Redesigning an antibody against a green algal thioesterase domain

The target, a thioesterase domain-containing protein from core chlorophytes: MASLFPAIIGSRFPGTVYASQTLRFRAPALVGQAVTATVTVQRVSGRRVTFATSVVAAGSGQVLVDGEALALLPRE

The starting antibody Fv (numbered sequentially per chain, with H: for heavy, L: for light and no prefix for target residues): VH: QVQLVQSGAEVKKPGASVKVSCKASGYTSELSPFGWFRQAPGQGLEWIGDIIPIYNAINYNEIFKGKATMTADTSTNTAYMELSSLRSEDTAVYYCSRTGREVGYLYWGQGTLVTVSS VL: DIQMTQRPDSLSASVGDRVTMSCKSSQSLYFVHTRENELTWYQQKPGQPPKLLIYWGSRRYSGVPDRFSGSGSGTDFTFTISSLQPEDIATYYCQNDLQLPLTFGQGTKVEIK

Folding the sequences together gives this model.
């Protein structure tokens, strides 16, 4: 599930380096359960971009995983 | 050239509100936040918060939550900061700033003096 | 919150003197992913907004005279003016750029004797 975040970030911000990710596992995911992964820009400082990341169960809206991602923008 | 032009000085009575504008011109990244800073007379700088308009990503310094409200208008490339329930200790110069590509807050507005007096 | 402490609060020196001031942070400003210290030095002349001089603790921004330099790492940083000029009358601030809230030192005011 956490591998979704690098893909979303890489798609939205081509050339970025996915540097770190924190994960908090809030609830177990069921086999075959539909989920929604969300990546939201929280902060930009120089080349550093911080994202809020989460995975929620599609039906219930229950948070399964949340955390923060850090990416580095390409140098100019 | 990147330029930030702030609205003019304001004189307010205690309890009033003020809204300061910051219009940016020249190219900066869409990811570059507008930062807001306070400097009371004869004092140092305090970070109030920042906003990234395209994402509506807003961070407040905890001590300014409830005092400051930041908004932005992407169509005019303008950021706003409203200060509510003004008190005499809110008298200060308020700066807007934007970050550079690989550095912190690089581009600065001229400052807006807000004077709160009875 | 990361507290930033500058010393001295003020100093007075002659044109041509070497001027040194310190900045200490309550936590390390080293950022492992970029291997840089997220410490910025600003100059503020009377009646003007701050001007960025040094970033990453030691990197001079483009167009900044080379008499201005920064050094140090982690929690201990130094800003130096190698040969003080009349136009360097200002207050100098260090700033934590590592984590929110962004915080500044109280400033070091530099005057000419």
């Amino acid at each position: 599930m956490a591998s979704l975040f690098p893909a979303i970030i890489g798609s939205r911000f081509p050339g970025t380096v996915y540097a770190s990710q924190t994960l908090r596992f809030r609830a177990p995911a069921l086999v075959g359960q539909a989920v929604t992964a969300t990546v939201t820009v929280q902060r930009v400082s120089g080349r550093r971009v911080t994202f809020a990341t989460s995975v929620v169960a599609a039906g219930s809206g229950q948070v399964l995983v949340d955390g923060e991602a850090l990416a580095l923008l390409p140098r100019e | 050239q990147v330029q930030l032009v702030q609205s003019g000085a304001e004189v307010k009575k205690p309890g009033a509100s003020v809204k300061v504008s910051c219009k940016a011109s020249g190219y900066t990244s869409e990811l570059s936040p507008f930062g807001w800073f306070r400097q009371a007379p004869g004092q140092g700088l305090e970070w109030i918060g920042d906003i990234i308009p395209i994402y509506n990503a807003i961070n407040y310094n905890e001590i300014f939550k409830g005092k400051a409200t930041m908004t932005a208008d992407t169509s005019t490339n303008t950021a706003y900061m409203e200060l509510s329930s003004l008190r005499s200790e809110d008298t200060a110069v308020y700066y807007c700033s934007r970050t550079g590509r690989e550095v912190g807050y690089l581009y600065w507005g001229q400052g807006t003096l807000v004077t709160v007096s009875s | 919150d990361i507290q930033m402490t500058q010393r001295p609060d003020s100093l007075s020196a002659s044109v041509g003197d070497r001027v040194t001031m310190s900045c200490k942070s309550s936590q390390s400003l080293y950022f492992v992913h970029t291997r840089e210290n997220e410490l910025t030095w600003y100059q503020q002349k009377p009646g003007q907004p701050p001007k960025l001089l040094i970033y990453w603790g030691s990197r001079r921004y483009s167009g900044v005279p080379d008499r201005f330099s920064g050094s140090g790492s982690g929690t201990d940083f130094t800003f130096t003016i190698s040969s003080l000029q009349p136009e360097d009358i200002a207050t100098y601030y260090c700033q934590n750029d590592l984590q929110l809230p962004l915080t500044f030192g109280q400033g070091t005011k530099v005057e000419i004797k």

Every structure and effect here comes from a computer model's assessment of the interface, not from measurement.

1. What does L:F31H + L:D97Y + L:L98F do to the starting design? L:F31 rests against R48 and L70, while the backbones of L:D97 and L:L98 hydrogen-bond to R43 and R48. Prediction: The modelled interaction gets stronger, and this candidate becomes the current lead. All three positions keep R48 but let go of L70 or R43, and L:Y97 now lies against S45 and hydrogen-bonds to the G46 backbone. That added grip may explain the gain, though no substitution is tested alone.

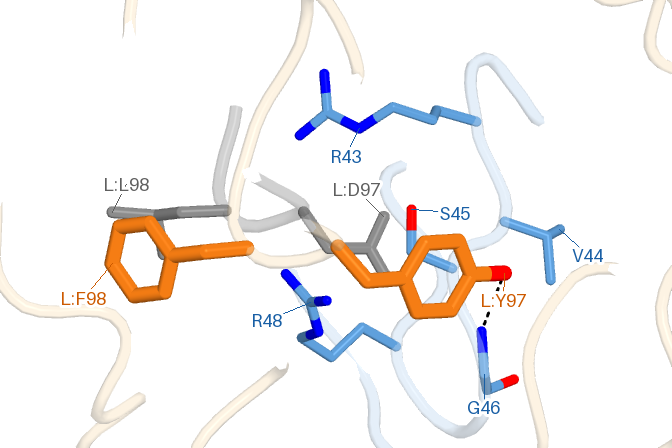
L:D97Y + L:L98F beside R43, S45, G46 and R48, with old side chains gray, new ones orange and target residues blue. These views use one predicted model apiece and draw its polar contacts as dashes; the discussion ignores those that don't recur across predictions.

2. How does H:E102P fare in CDR-H3? The glutamate touches R47 and hydrogen-bonds to the E76 backbone. Prediction: Predicted binding is essentially unchanged, so the current lead stays. Proline touches R47 and E76, and neighboring H:R101 reaches L73. The extra packing probably offsets the lost hydrogen bond.

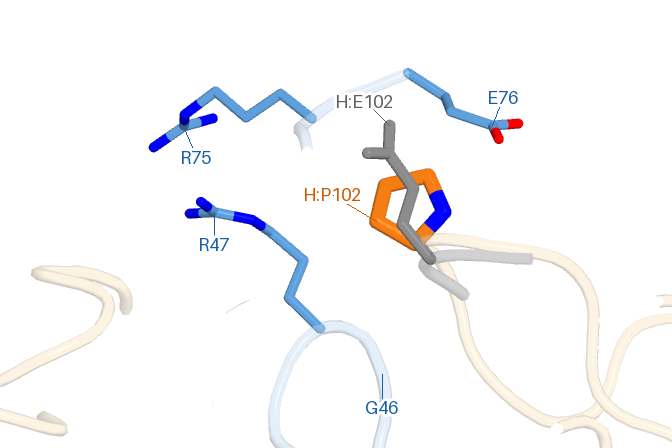
H:E102P near G46, R47, R75 and E76.

3. What happens with H:A57L + L:T34L + L:F98L? H:A57 sits against Q42, L:T34 touches R48 and bonds through its backbone to R75, and the L:F98 backbone bonds to R48. Prediction: The set is predicted to destabilize the complex severely. No reliable pose emerges, so there are no new contacts to read. Leucine may be too large in place of alanine or threonine, but that is a guess.

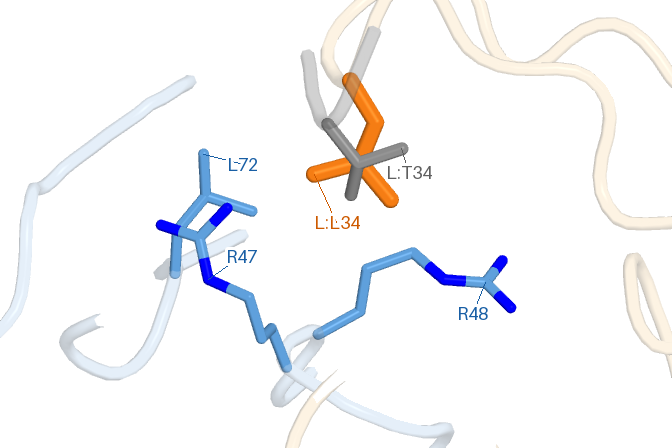
L:T34L with R47, R48 and L72.

4. What does L:Y97L do on its own? This CDR-L3 tyrosine touches S45 and makes hydrogen bonds with G46 and R48. Prediction: The candidate comes out about level in the prediction and is not kept. Leucine gives up those contacts, but its backbone and that of L:F98 bond to R43, and L:W56 meets G46. The loop seems to have an alternative arrangement that does not need the ring.

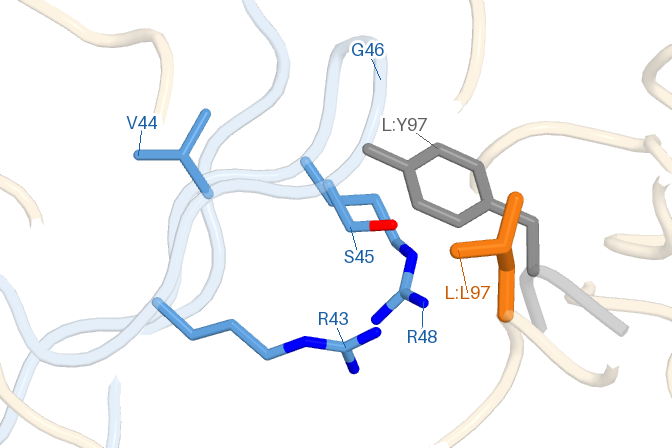
L:Y97L among R43, S45, G46 and R48.

5. How does L:E36K + L:Y97I + L:L100Y compare with the current lead? L:E36 forms a salt bridge with R75, L:Y97 engages S45, G46 and R48, and L:L100 leans on R43. Prediction: This is a large predicted loss. The model cannot place the antibody with confidence, leaving the cause uncertain. Charge is a plausible suspect, since lysine would face R75 with repulsion where there was attraction.

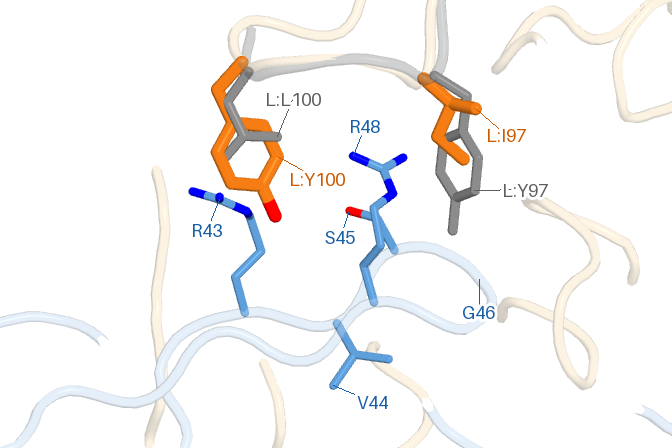
L:Y97I + L:L100Y laid onto the earlier pose, near R43, S45, G46 and R48.

6. What comes of H:R101N + H:E102K + L:H33V? H:R101 touches E76, H:E102 meets R47 and the E76 backbone, and L:H33 covers A19, L70 and L72. Prediction: The modelled interaction gets much weaker. H:N101 finds no lasting partner and L:V33 loses A19, while H:K102 bonds to the P74 backbone and stays beside R47. Thinner packing and a positive charge next to an arginine could both contribute.

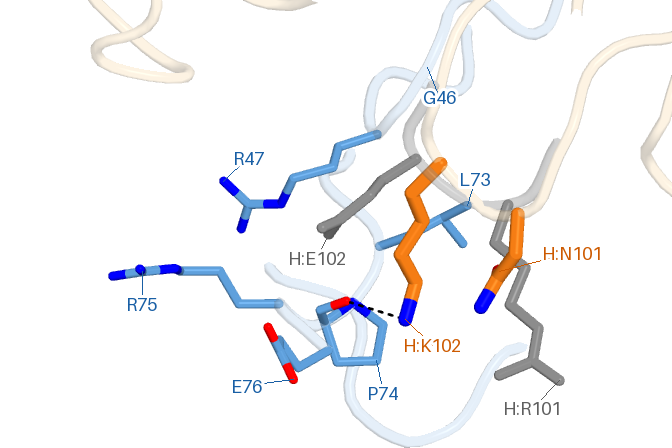
H:R101N + H:E102K near R47, P74, R75 and E76.

7. What is the effect of H:N59D in CDR-H2? The asparagine hydrogen-bonds to the Q42 backbone. Prediction: Predicted binding is sharply reduced. Aspartate gains a salt bridge with R43, but the Q42 bond disappears and L:E38 no longer packs against R48. Asparagine's amide can donate a hydrogen bond and a charged aspartate cannot, which suggests that this backbone bond is worth more than the new charge pair.

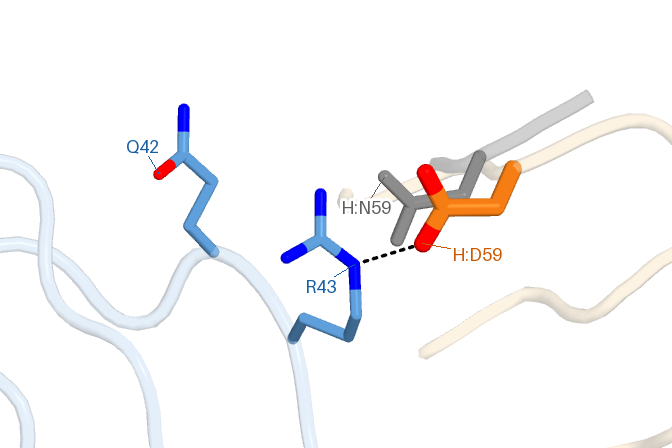
H:N59D beside Q42 and R43.

8. What does H:R101K change? The arginine lies against E76, the target's last residue. Prediction: The candidate comes out behind in the prediction. Lysine still touches E76, and H:E102 adds contact with R75, so the contacts do not explain the drop. Positive charge alone is apparently not what this position needs.

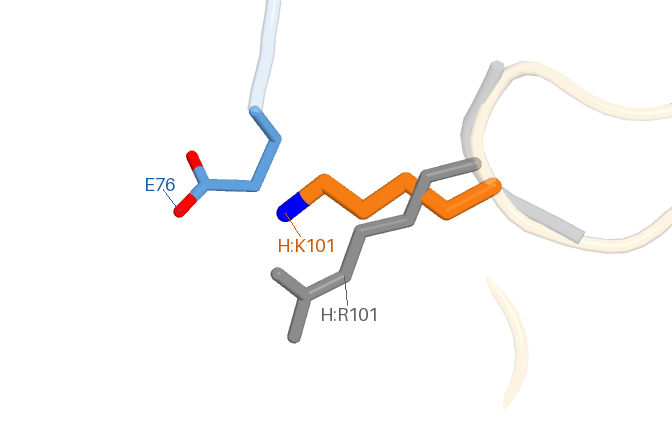
H:R101K next to E76.

9. How does L:L100F fare in CDR-L3? The leucine rests on R43. Prediction: The substitution is predicted to stabilize the complex, and it joins the current lead. Phenylalanine keeps R43 and L:Y97 now also packs against G46, although H:E102 ends up near the like-charged E76. A flat aromatic face probably suits the arginine's long side chain better than branched leucine does.

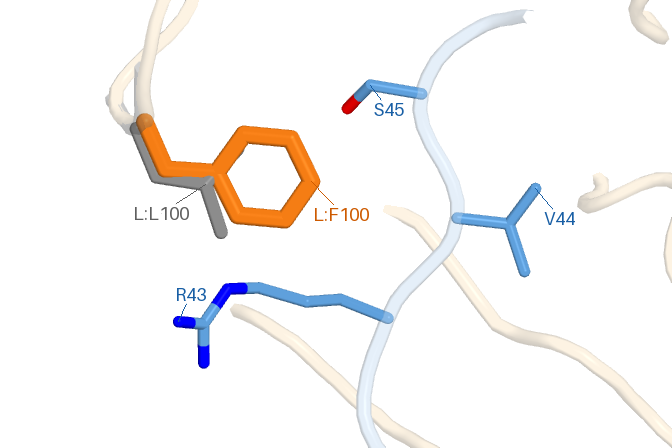
L:L100F with R43, V44 and S45.

10. Where does H:I52L + L:E36S + L:F98H land? H:I52 touches R43 and V44, L:E36 pairs with R75, and the L:F98 backbone bonds to R48. Prediction: It falls far behind in the prediction. H:L52 and L:H98 preserve the old contacts, but L:S36 has no steady partner, L:T34 loses its bond to R75, and L:E38 loses packing on R48. Releasing R75 is the likeliest cost, though it is not isolated here.

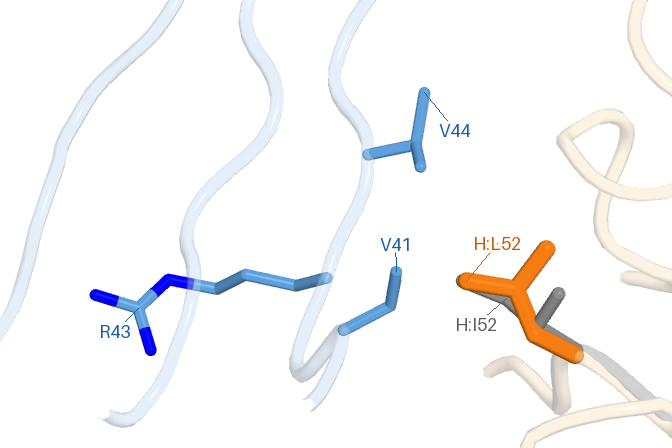
H:I52L beside V41, R43 and V44.

11. What follows from L:H33F + L:T34V + L:Y97H? L:H33 covers A19, L70 and L72, L:T34 meets R48 and R75, and L:Y97 engages S45, G46 and R48. Prediction: The modelled interaction gets weaker. L:F33 trades L72 for S20, and L:V34 keeps only R48. L:H97 hydrogen-bonds to S45 and R48 but no longer packs against S45 and G46. The new polar contacts may not repay what is lost across the two loops.

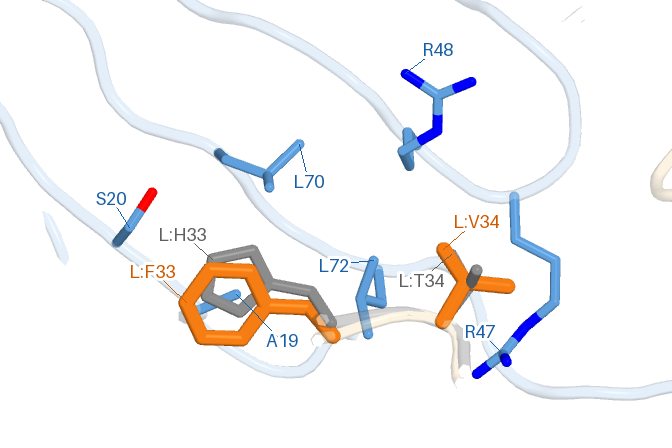
L:H33F + L:T34V near A19, S20, R48, L70 and L72.

12. What does H:A57Y + H:R101H + L:H31Y do? The outgoing residues touch Q42, E76 and R48, respectively. Prediction: Predicted binding is greatly reduced, and the complex has no dependable pose. Contacts cannot identify the cause. As in candidate 3, however, a larger residue replaces H:A57, hinting that room beside Q42 is limited.

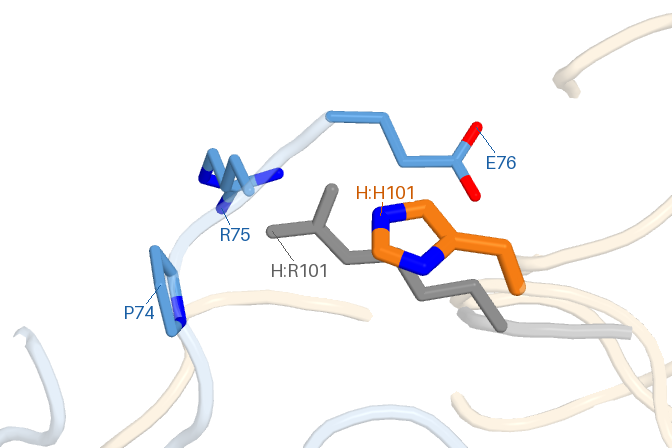
H:R101H laid onto the earlier pose, near P74, R75 and E76.

13. How does H:R101L + L:H31F + L:Y97N perform? H:R101 touches E76, L:H31 touches R48, and L:Y97 lies over S45 and G46 while bonding to R48. Prediction: The result is a large predicted loss. H:L101 only grazes V44, G46, L73 and E76. L:F31 picks up L70 and L72 as L:H33 loses them, and L:N97 bonds to S45 and R48 but leaves G46. Competition within CDR-L1 and less packing from CDR-L3 may both matter.

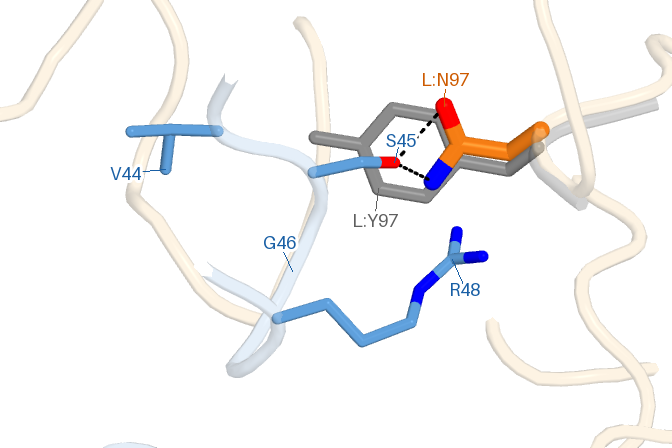
L:Y97N among V44, S45, G46 and R48.

14. What does H:E102P do now that L:F100 is in place? The glutamate touches R47 and bonds to the E76 backbone, close to that residue's negative charge. Prediction: The modelled interaction holds about steady, and the current lead is retained. Proline keeps R47, H:R101 reaches L73 and L:W56 meets R75. Relief from repulsion may be balanced by losing the hydrogen bonds to E76 and between L:T34 and R75.

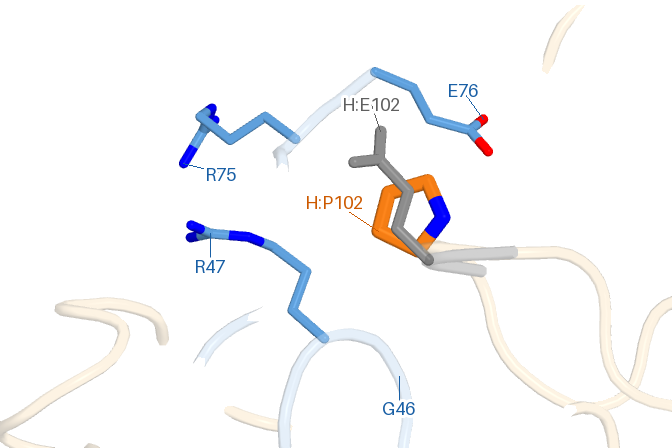
H:E102P with G46, R47, R75 and E76.

15. What happens with H:I52M + H:Y55Q + L:F98R? H:I52 touches R43 and V44, H:Y55 rests on V41 and hydrogen-bonds to R12, and the L:F98 backbone bonds to R48. Prediction: The combination is predicted to destabilize the complex. Methionine adds V41, glutamine keeps V41 but drops R12, and L:R98 retains the backbone bond while bringing positive charge close to R48. That repulsion and the missing tyrosine are both plausible causes.

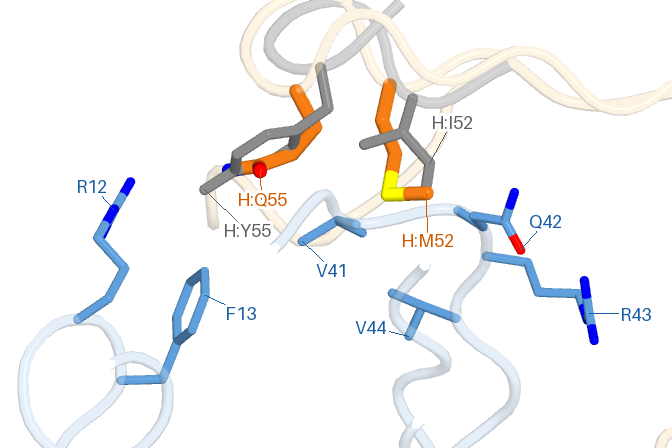
H:I52M + H:Y55Q near R12, F13, V41, R43 and V44.

16. How does H:A57L + H:E102D + L:F100Y compare? H:A57 touches Q42, H:E102 meets R47 and E76, and L:F100 lies against R43. Prediction: The modelled interaction gets far weaker, with no trustworthy pose to inspect. An enlarged H:A57 and a tyrosine at L:100 have each appeared in earlier candidates that lost their pose, so either could be responsible.

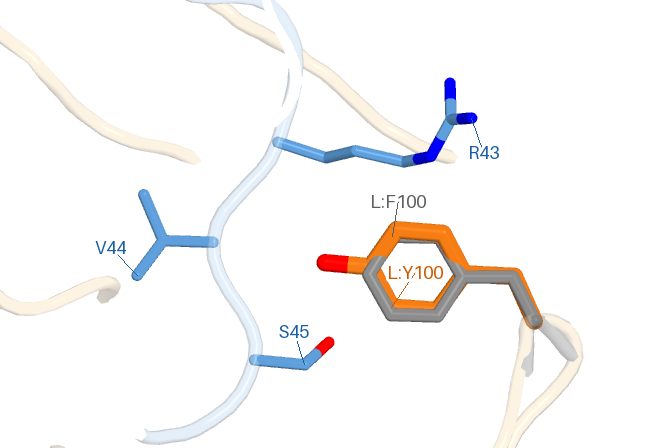
L:F100Y laid onto the earlier pose, beside R43, V44 and S45.

17. What comes of H:A57H + L:E36Y + L:F98M? The alanine touches Q42, the glutamate pairs with R75, and the phenylalanine's backbone bonds to R48. Prediction: This candidate comes out far behind in the prediction. Its placement is too uncertain to give contacts. Added bulk near Q42 and removal of the acid facing R75 both fit earlier losses, but cannot be separated here.

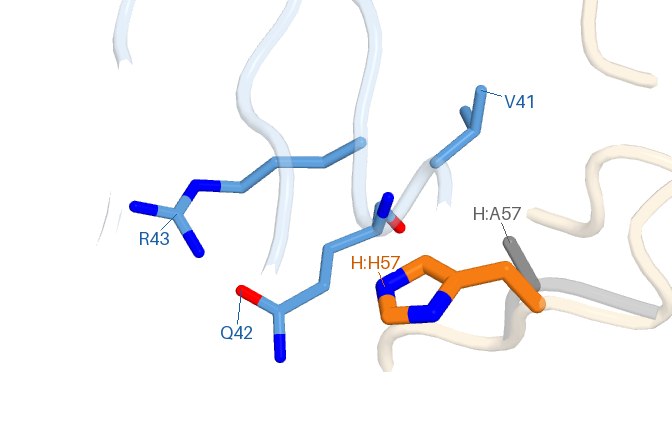
H:A57H laid onto the earlier pose, beside V41, Q42 and R43.

18. Where does H:R101L + H:E102P + L:E36D land? H:R101 touches E76, H:E102 meets R47 and E76, and L:E36 pairs with R75. Prediction: It is a predicted gain and becomes the current lead. H:L101 settles against V44 and L73, H:P102 lies against R47 and R75, and L:D36 keeps the salt bridge. The heavy chain also gains contacts with F13, V44 and V49, while a few others lapse. Better hydrophobic packing is a likely reason, but proline alone is neutral and leucine also appears in candidate 13, so the credit belongs to the combination.

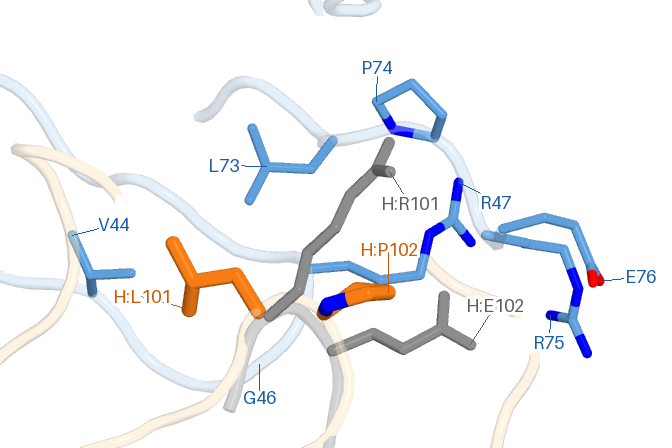
H:R101L + H:E102P among V44, R47, L73, R75 and E76.

Candidate 18 is the best design overall, with predicted binding far improved over the start. It carries H:R101L + H:E102P + L:F31H + L:E36D + L:D97Y + L:L98F + L:L100F, and its interface is modelled with confidence.

The final sequence: VH: QVQLVQSGAEVKKPGASVKVSCKASGYTSELSPFGWFRQAPGQGLEWIGDIIPIYNAINYNEIFKGKATMTADTSTNTAYMELSSLRSEDTAVYYCSRTGLPVGYLYWGQGTLVTVSS VL: DIQMTQRPDSLSASVGDRVTMSCKSSQSLYHVHTRDNELTWYQQKPGQPPKLLIYWGSRRYSGVPDRFSGSGSGTDFTFTISSLQPEDIATYYCQNYFQFPLTFGQGTKVEIK

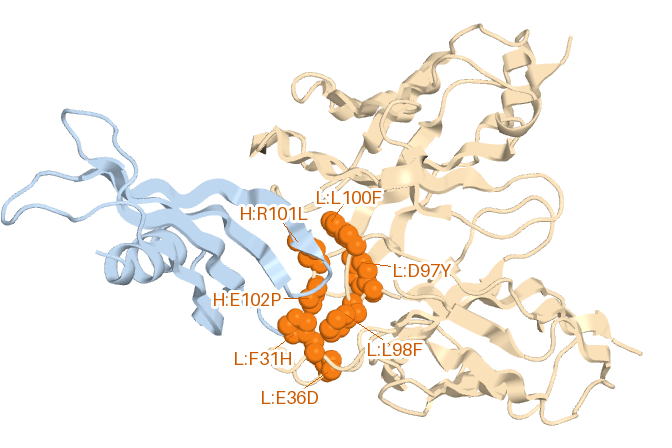
The whole final complex, with the target pale blue, the binder pale orange and side chains that differ from the start as orange spheres.

So what does this target want from a binder? The predictions favor nonpolar side chains over F13, V41, V44, V49 and L73, supplied by H:L31, H:P33, H:I52, H:Y55 and H:L101, with H:P102 alongside. Next to Q42, they favor the hydrogen-bonding amide of H:N59 and probably a residue as small as H:A57.

Around the target's arginines, the predictions favor acids and rings on the light chain. L:D36 pairs with R75, L:E38 pairs with R48, and L:F100 lies against R43, the only substitution to give a predicted gain alone. L:H31 touches R48, and L:H33 covers A19, S20 and L70. The backbones of L:Y97 and L:F98 also hold R48, although leucine at L:97 does about as well where tested alone.

The clearest things to avoid are H:N59D and H:R101K, each a predicted loss by itself. With less certainty, because the evidence comes from combinations, the predictions also disfavor bulk at H:57, tyrosine at L:100, removing the acid at L:36, and positive charge at H:102 or L:98, beside R47 and R48.